The target is a DUF951 domain-containing protein from Eubacteriales.

Target sequence: MDIQVGDTIRMKKKHPCGSFEWEVLRIGADFKLKCTGCGHQLMIARTKAEKGIREINGQKVNVFVRK

Starting nanobody, numbered sequentially along the chain: QVQLQESGGGLVQAGGSLRLSCAASGNSIYINQYGWYRQAPGKERELVASIADDIYIHYADSVKGRFTISRDNAKNTVYLQMNSLKPEDTAVYYCAAADWFAGDGDGYSESAYDYWGQGTQVTVSS

In silico complex, binder last:
């Protein structure tokens, strides 16, 4: 999946704060993500995160095109 | 693979206390949500407590004020401190963990948890 630092992703399942949206701070074998609703930062394995992504930069993952 | 191992169960008198531990191990250590479930004989498994991000905590009404969930990220371990135990608390207690969040705010959906422990018996005598 083509995800870069600075991208915004929407996950299928919301964070307990109510937000679905995360800023990508670091990529690699893991992602470092920041919740845009409350600012909480966490780590997740890349393969696990990719299974839960609904949108990248406001586009659904199956039609996402990077300009 | 993540594996969960519960410990701390046993036999205790009513009014007593127990502390359950759940240690996470395996290839991925990024667990963002834990839950404690319990199942008494002949009953459905029910959520007891959940914790997400170390700060978003939910308790079942039946245990509020008596049980406390907490997490030690350095040890990849979650705890359930159970005080003022009652015979009704007798059950097998299961630790559950998810790579992500349940999405329902309370962490009660069993299908949202990716990993489950084998369970530990807690028996409260009257």
């Amino acid at each position: 999946m083509d995800i870069q630092v600075g991208d915004t992703i929407r996950m299928k399942k919301k964070h307990p704060c109510g937000s679905f949206e995360w800023e990508v701070l670091r990529i690699g074998a893991d992602f470092k993500l920041k919740c845009t609703g409350c600012g909480h930062q966490l780590m997740i394995a890349r393969t696990k995160a990719e299974k839960g992504i609904r949108e990248i930069n406001g586009q659904k993952v199956n039609v996402f095109v990077r300009k | 693979q993540v594996q969960l191992q519960e410990s701390g169960g046993g036999l205790v008198q009513a009014g007593g206390s127990l502390r359950l531990s759940c240690a996470a191990s395996g290839n991925s250590i990024y667990i963002n949500q834990y839950g404690w479930y319990r199942q008494a004989p002949g009953k459905e498994r029910e959520l007891v407590a959940s914790i997400a991000d170390d700060i978003y905590i939910h308790y079942a009404d039946s245990v509020k004020g008596r049980f406390t969930i907490s997490r030690d990220n350095a040890k990849n371990t979650v705890y359930l401190q159970m005080n003022s135990l009652k015979p009704e608390d007798t059950a097998v207690y299961y630790c559950a963990a998810a790579d992500w969040f349940a999405g329902d705010g309370d962490g009660y959906s069993e299908s949202a948890y990716d990993y489950w422990g084998q369970g530990t018996q807690v028996t409260v005598s009257s």

All structures and mutation effects here are computed predictions, not measurements.

Q: Binder N32 grazes target L42, M43 and I44, A102 grazes target K13, and G103 target K13 and K14. What does N32D+A102S+G103S do?

A: Predicted affinity decreases sharply, so the starting design remains the current lead. No reliable pose emerges, but D32 may put a charge too near hydrophobic side chains.

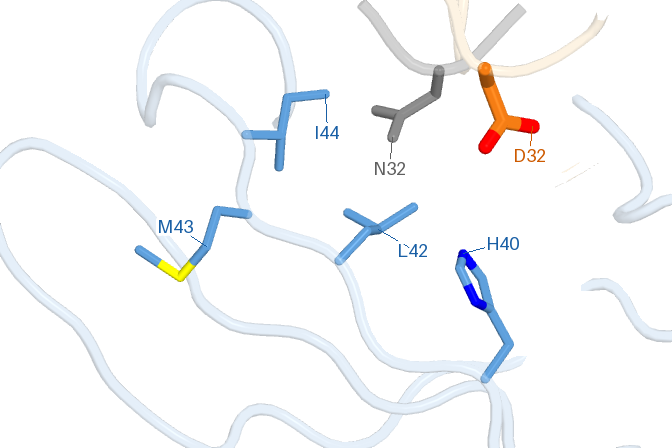
N32D near target L42, M43 and I44, with the old side chain gray, the new orange and target residues blue. In every panel, a dashed line is a polar contact in that particular model; some don't hold up in repeat predictions, and the text doesn't count them.

Q: Binder F101 rests against target H15, P16, W22 and L42, while A52 brushes target P16 and A102 target K13. How does A52V+F101L+A102S fare?

A: It ranks far worse, with no dependable pose. Leucine may cover this broad patch less well than a flat ring.

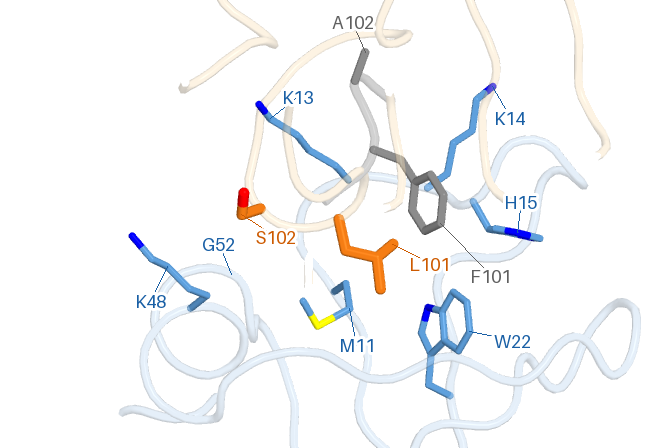
F101L+A102S near target K13, H15 and W22, overlaid on the earlier pose.

Q: Binder Y115 hydrogen-bonds to target K48, and A102 and G103 skim target K13. What follows from A102W+G103Q+Y115Q?

A: The modelled interaction gets much weaker and its geometry uncertain. Larger residues could crowd the CDR3 loop, and glutamine may not reach the lysine.

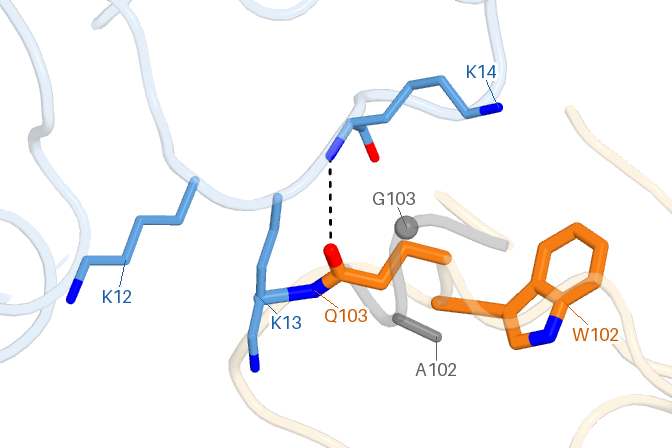
A102W+G103Q beside target K12, K13 and K14.

Q: Binder W100 nestles among target M11, W22, L33, L42 and I44 and hydrogen-bonds to the K13 backbone. D99 forms a salt bridge with target K48, and N32 grazes target L42. What about N32D+D99E+W100P?

A: Predicted affinity decreases greatly. E99 keeps the salt bridge, but P100 retains only target L42 and I44, and binder F101 leaves target H15 and P16 for M11, L33 and I44. Proline probably leaves a hollow that the neighboring ring shifts to fill.

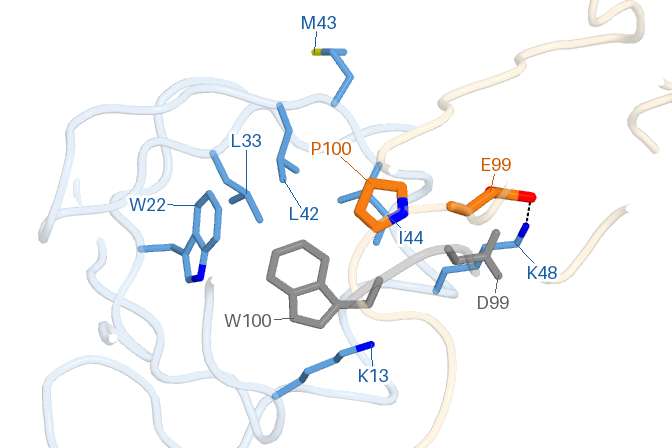
D99E+W100P with target W22, L42, I44 and K48.

Q: Binder D99 pairs with target K48, F101 covers target H15, P16, W22 and L42, and G103 skims target K13 and K14. How does D99M+F101Y+G103S compare?

A: It ranks better and becomes the current lead. M99 lies against K48 without a salt bridge, Y101 keeps the ring's contacts, and S103 hydrogen-bonds to the K14 backbone, though binder D53 packs less against H15. Methionine plausibly suits lysine's hydrocarbon stem, but no mutation can be credited alone.

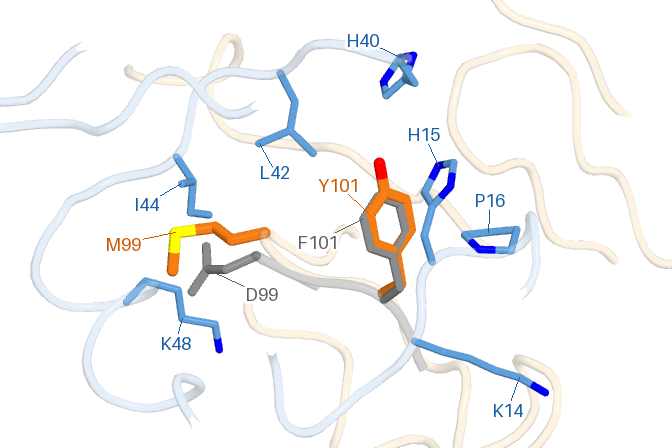
D99M+F101Y with target H15, P16, L42 and K48.

Q: Binder N32, W100 and Y101 all contact target L42, and both rings meet target W22. What does N32D+W100P+Y101F do?

A: The modelled interaction gets far weaker, with no trustworthy pose. Phenylalanine served at 101 initially, so suspicion falls on the other mutations.

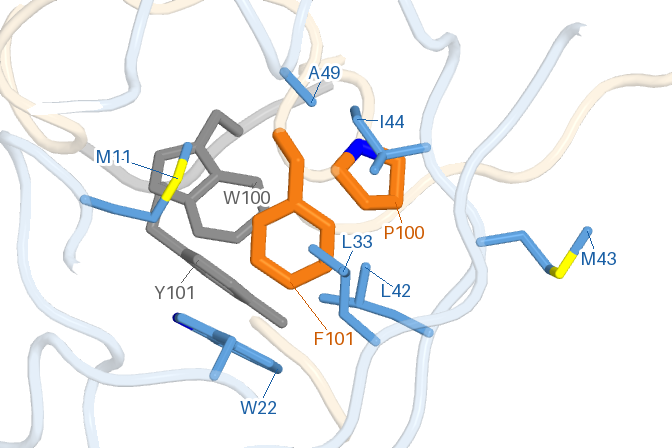
W100P+Y101F near target W22, L33 and L42, overlaid on the earlier pose.

Q: Binder D53 hydrogen-bonds to target H15 and H40, Y56 lies on target H15, P16 and C17, and Y101 also meets H15. How does D53K+Y56F+Y101W fare?

A: Predicted affinity decreases steeply, and the placement is unreliable. Lysine cannot accept hydrogen bonds as aspartate does, and tryptophan may be oversized at 101.

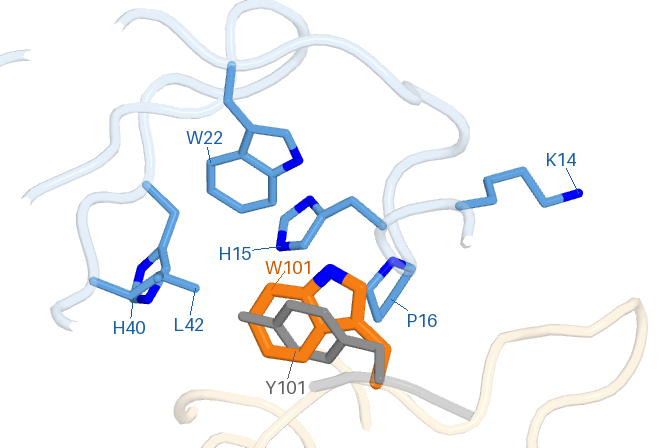
Y101W with target H15, P16, W22 and L42.

Q: Binder N32 contacts target L42, Y56 covers target H15, P16 and C17, and D104 brushes target K13. What follows from N32K+Y56I+D104W?

A: The variant ranks much worse and lacks a credible pose. Charge beside L42 or losing the ring over P16 could be responsible.

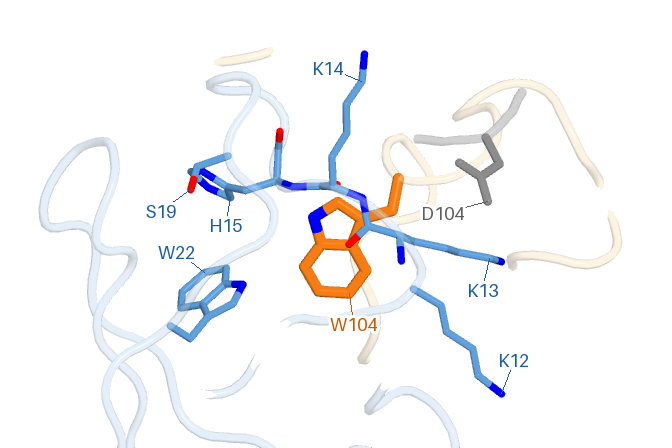
D104W near target K12, K13 and K14, overlaid on the earlier pose.

Q: Binder N32 adjoins target L42, W100 sits by target W22 and L33, and Y101 by target H15 and P16. What about N32D+W100P+Y101L?

A: A large decrease in predicted affinity follows, with no clear pose. Removing both central rings probably strips away much of the hydrophobic contact.

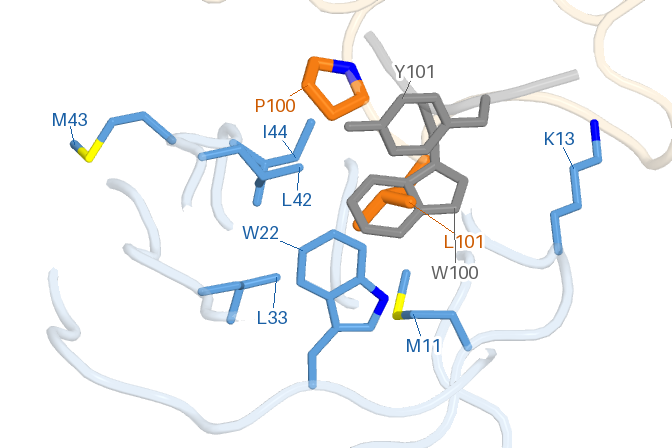
W100P+Y101L near target M11, W22 and L42, overlaid on the earlier pose.

Q: Binder M99 leans on target K48, Y101 on target P16 and W22, and S103 bonds to the target's K14 backbone. How does M99D+Y101L+S103G compare?

A: It ranks far worse and has no reliable pose. This is the starting design with only F101L changed, which suggests that position 101 needs an aromatic ring.

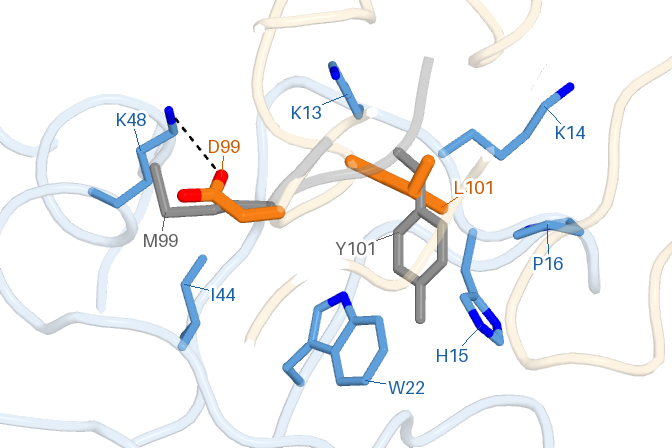
M99D+Y101L with target H15, P16, W22 and K48.

Q: Binder Y30 hydrogen-bonds to target D30 and contacts target M43, I44 and A45. Y56 covers target P16, and D114 forms a salt bridge with target K48. What does Y30W+Y56F+D114G do?

A: The modelled interaction gets much weaker, leaving the pose unresolved. Losing the Y30 hydroxyl and the D114 charge may remove useful polar anchors.

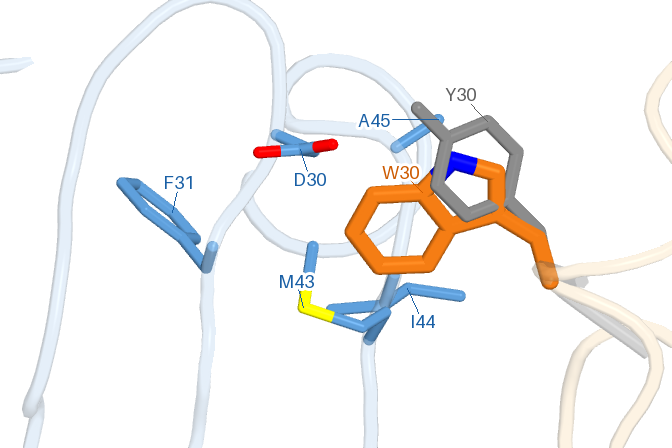
Y30W near target D30, M43 and I44, overlaid on the earlier pose.

Q: Binder N32 meets target L42, D53 bonds to target H15 and H40, and M99 lies along target K48. How does N32D+D53H+M99W fare?

A: Predicted affinity decreases markedly, without a dependable pose. Histidine may fit poorly between the target's histidines, though either accompanying mutation could also matter.

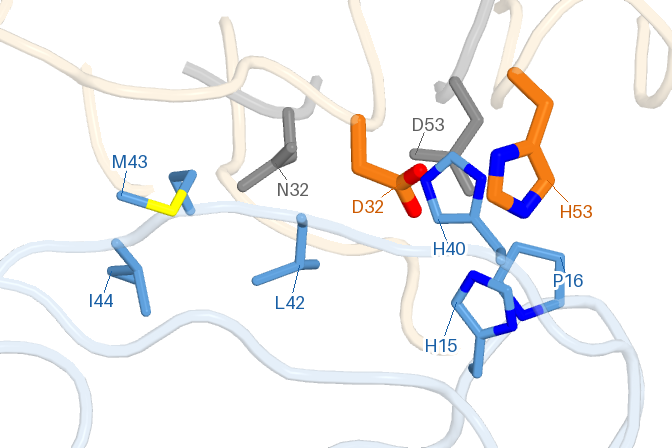
N32D+D53H with target H15, H40 and L42.

Q: Binder I29 grazes target M43, S103 bonds to the target's K14 backbone, and A112 brushes target K13. What follows from I29Y+S103E+A112G?

A: It ranks worse. Y29 gains a hydrogen bond to target D30, but binder Y30 loses target M43, and E103 and G112 merely skim K13. Glutamate forms no salt bridge with the nearby lysines, so its extra bulk may bring little return.

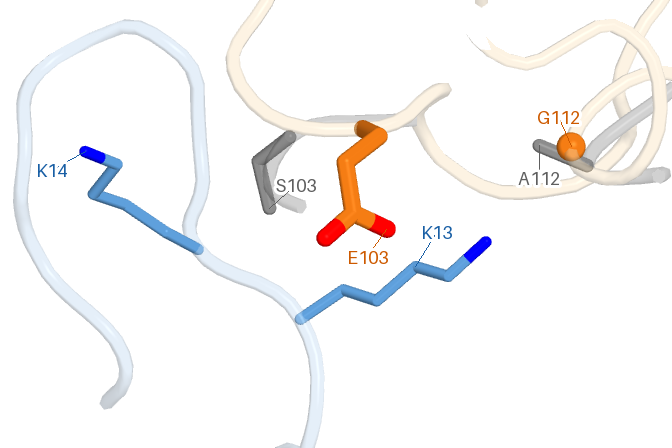
S103E+A112G beside target K13 and K14.

Q: Binder N32 contacts target L42, Y56 covers target H15, P16 and C17, and S103 bonds to the target's K14 backbone. What about N32M+Y56W+S103G?

A: The modelled interaction gets stronger, making this the current lead. M32 keeps L42 and W56 keeps P16 and C17, while W56 loses H15, G103 gives up the hydrogen bond and binder W100 loses target L33. The contacts alone do not explain the gain, though methionine and tryptophan may suit these nonpolar surfaces better.

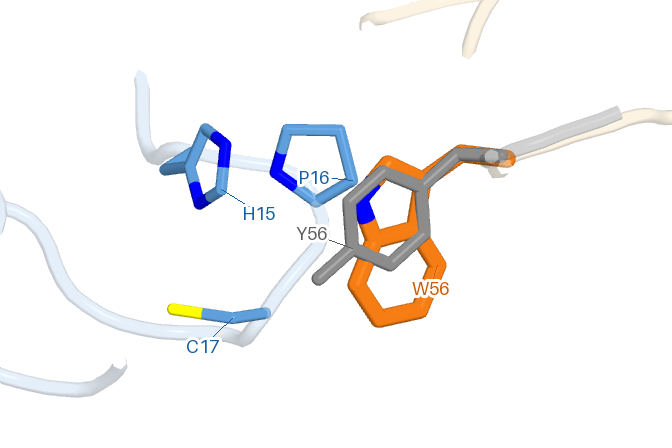
Y56W with target H15, P16 and C17.

Q: Binder M32 meets target L42, Q33 has no consistent partner, and W100 sits among target M11, W22, L42 and I44. What does M32D+Q33N+W100P do?

A: Predicted affinity decreases sharply, and no firm pose appears. Aspartate and proline again probably suit this hydrophobic patch poorly.

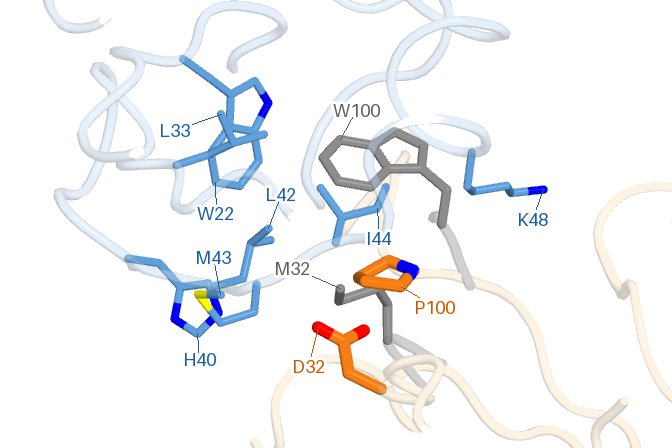
M32D+W100P near target W22, L42 and I44, overlaid on the earlier pose.

Q: Binder W56 covers target P16 and C17, W100 bonds to the target's K13 backbone beside W22, and D104 makes no lasting contact. How does W56A+W100M+D104W compare?

A: It ranks far worse, with an uncertain pose. Alanine offers little surface, and methionine lacks tryptophan's breadth and hydrogen-bonding ring NH, either of which could matter.

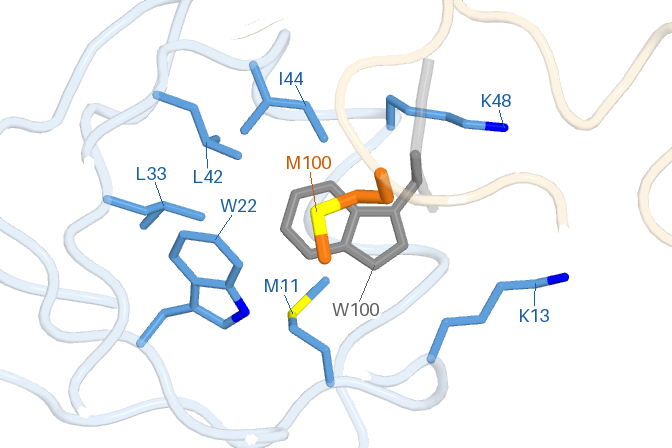
W100M with target M11, K13, W22 and L42.

Q: Binder Y101 rests on target H15, P16, W22 and L42, A102 brushes target K13, and D104 has no regular partner. How does Y101W+A102D+D104Y fare?

A: The modelled interaction gets far weaker, with no convincing pose. As in round 7, tryptophan may crowd position 101, but it is never tested alone.

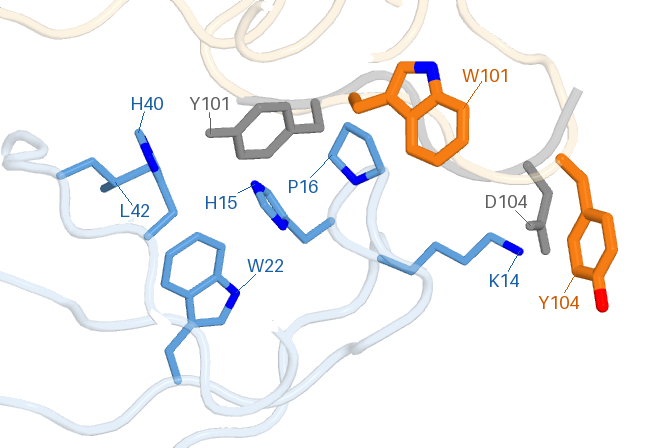
Y101W+D104Y with target H15, P16 and W22.

The best design comes from round 14 and carries N32M+Y56W+D99M+F101Y. It ranks far better than the start and has a confidently predicted interface.

Final sequence: QVQLQESGGGLVQAGGSLRLSCAASGNSIYIMQYGWYRQAPGKERELVASIADDIWIHYADSVKGRFTISRDNAKNTVYLQMNSLKPEDTAVYYCAAAMWYAGDGDGYSESAYDYWGQGTQVTVSS

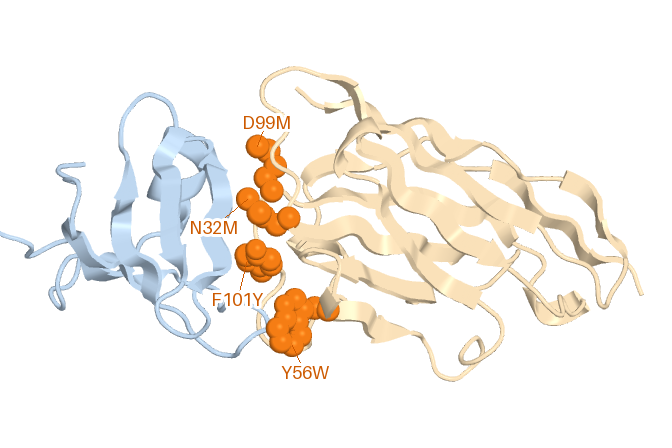
The final complex, with the target pale blue, the binder pale orange and changed side chains as orange spheres.

The predictions favor an aromatic pair at the center of the binder's interface: W100 against target M11, W22, L42 and I44, bonding to the K13 backbone, and tyrosine or phenylalanine at 101 against target H15, P16, W22 and L42. Around them, they favor a large ring at 56 over target P16 and C17, and methionines at 32 and 99 against target L42 and K48. The best design also keeps its polar links, from binder Y30 to target D30, D53 to target H15 and H40, and D114 to target K48.

The predictions disfavor leucine at 101 most directly. Replacing W100 or D53, putting charge at 32 or tryptophan at 101, and adding bulk at 102 to 104 also look unfavorable, although that evidence comes only from combined mutations.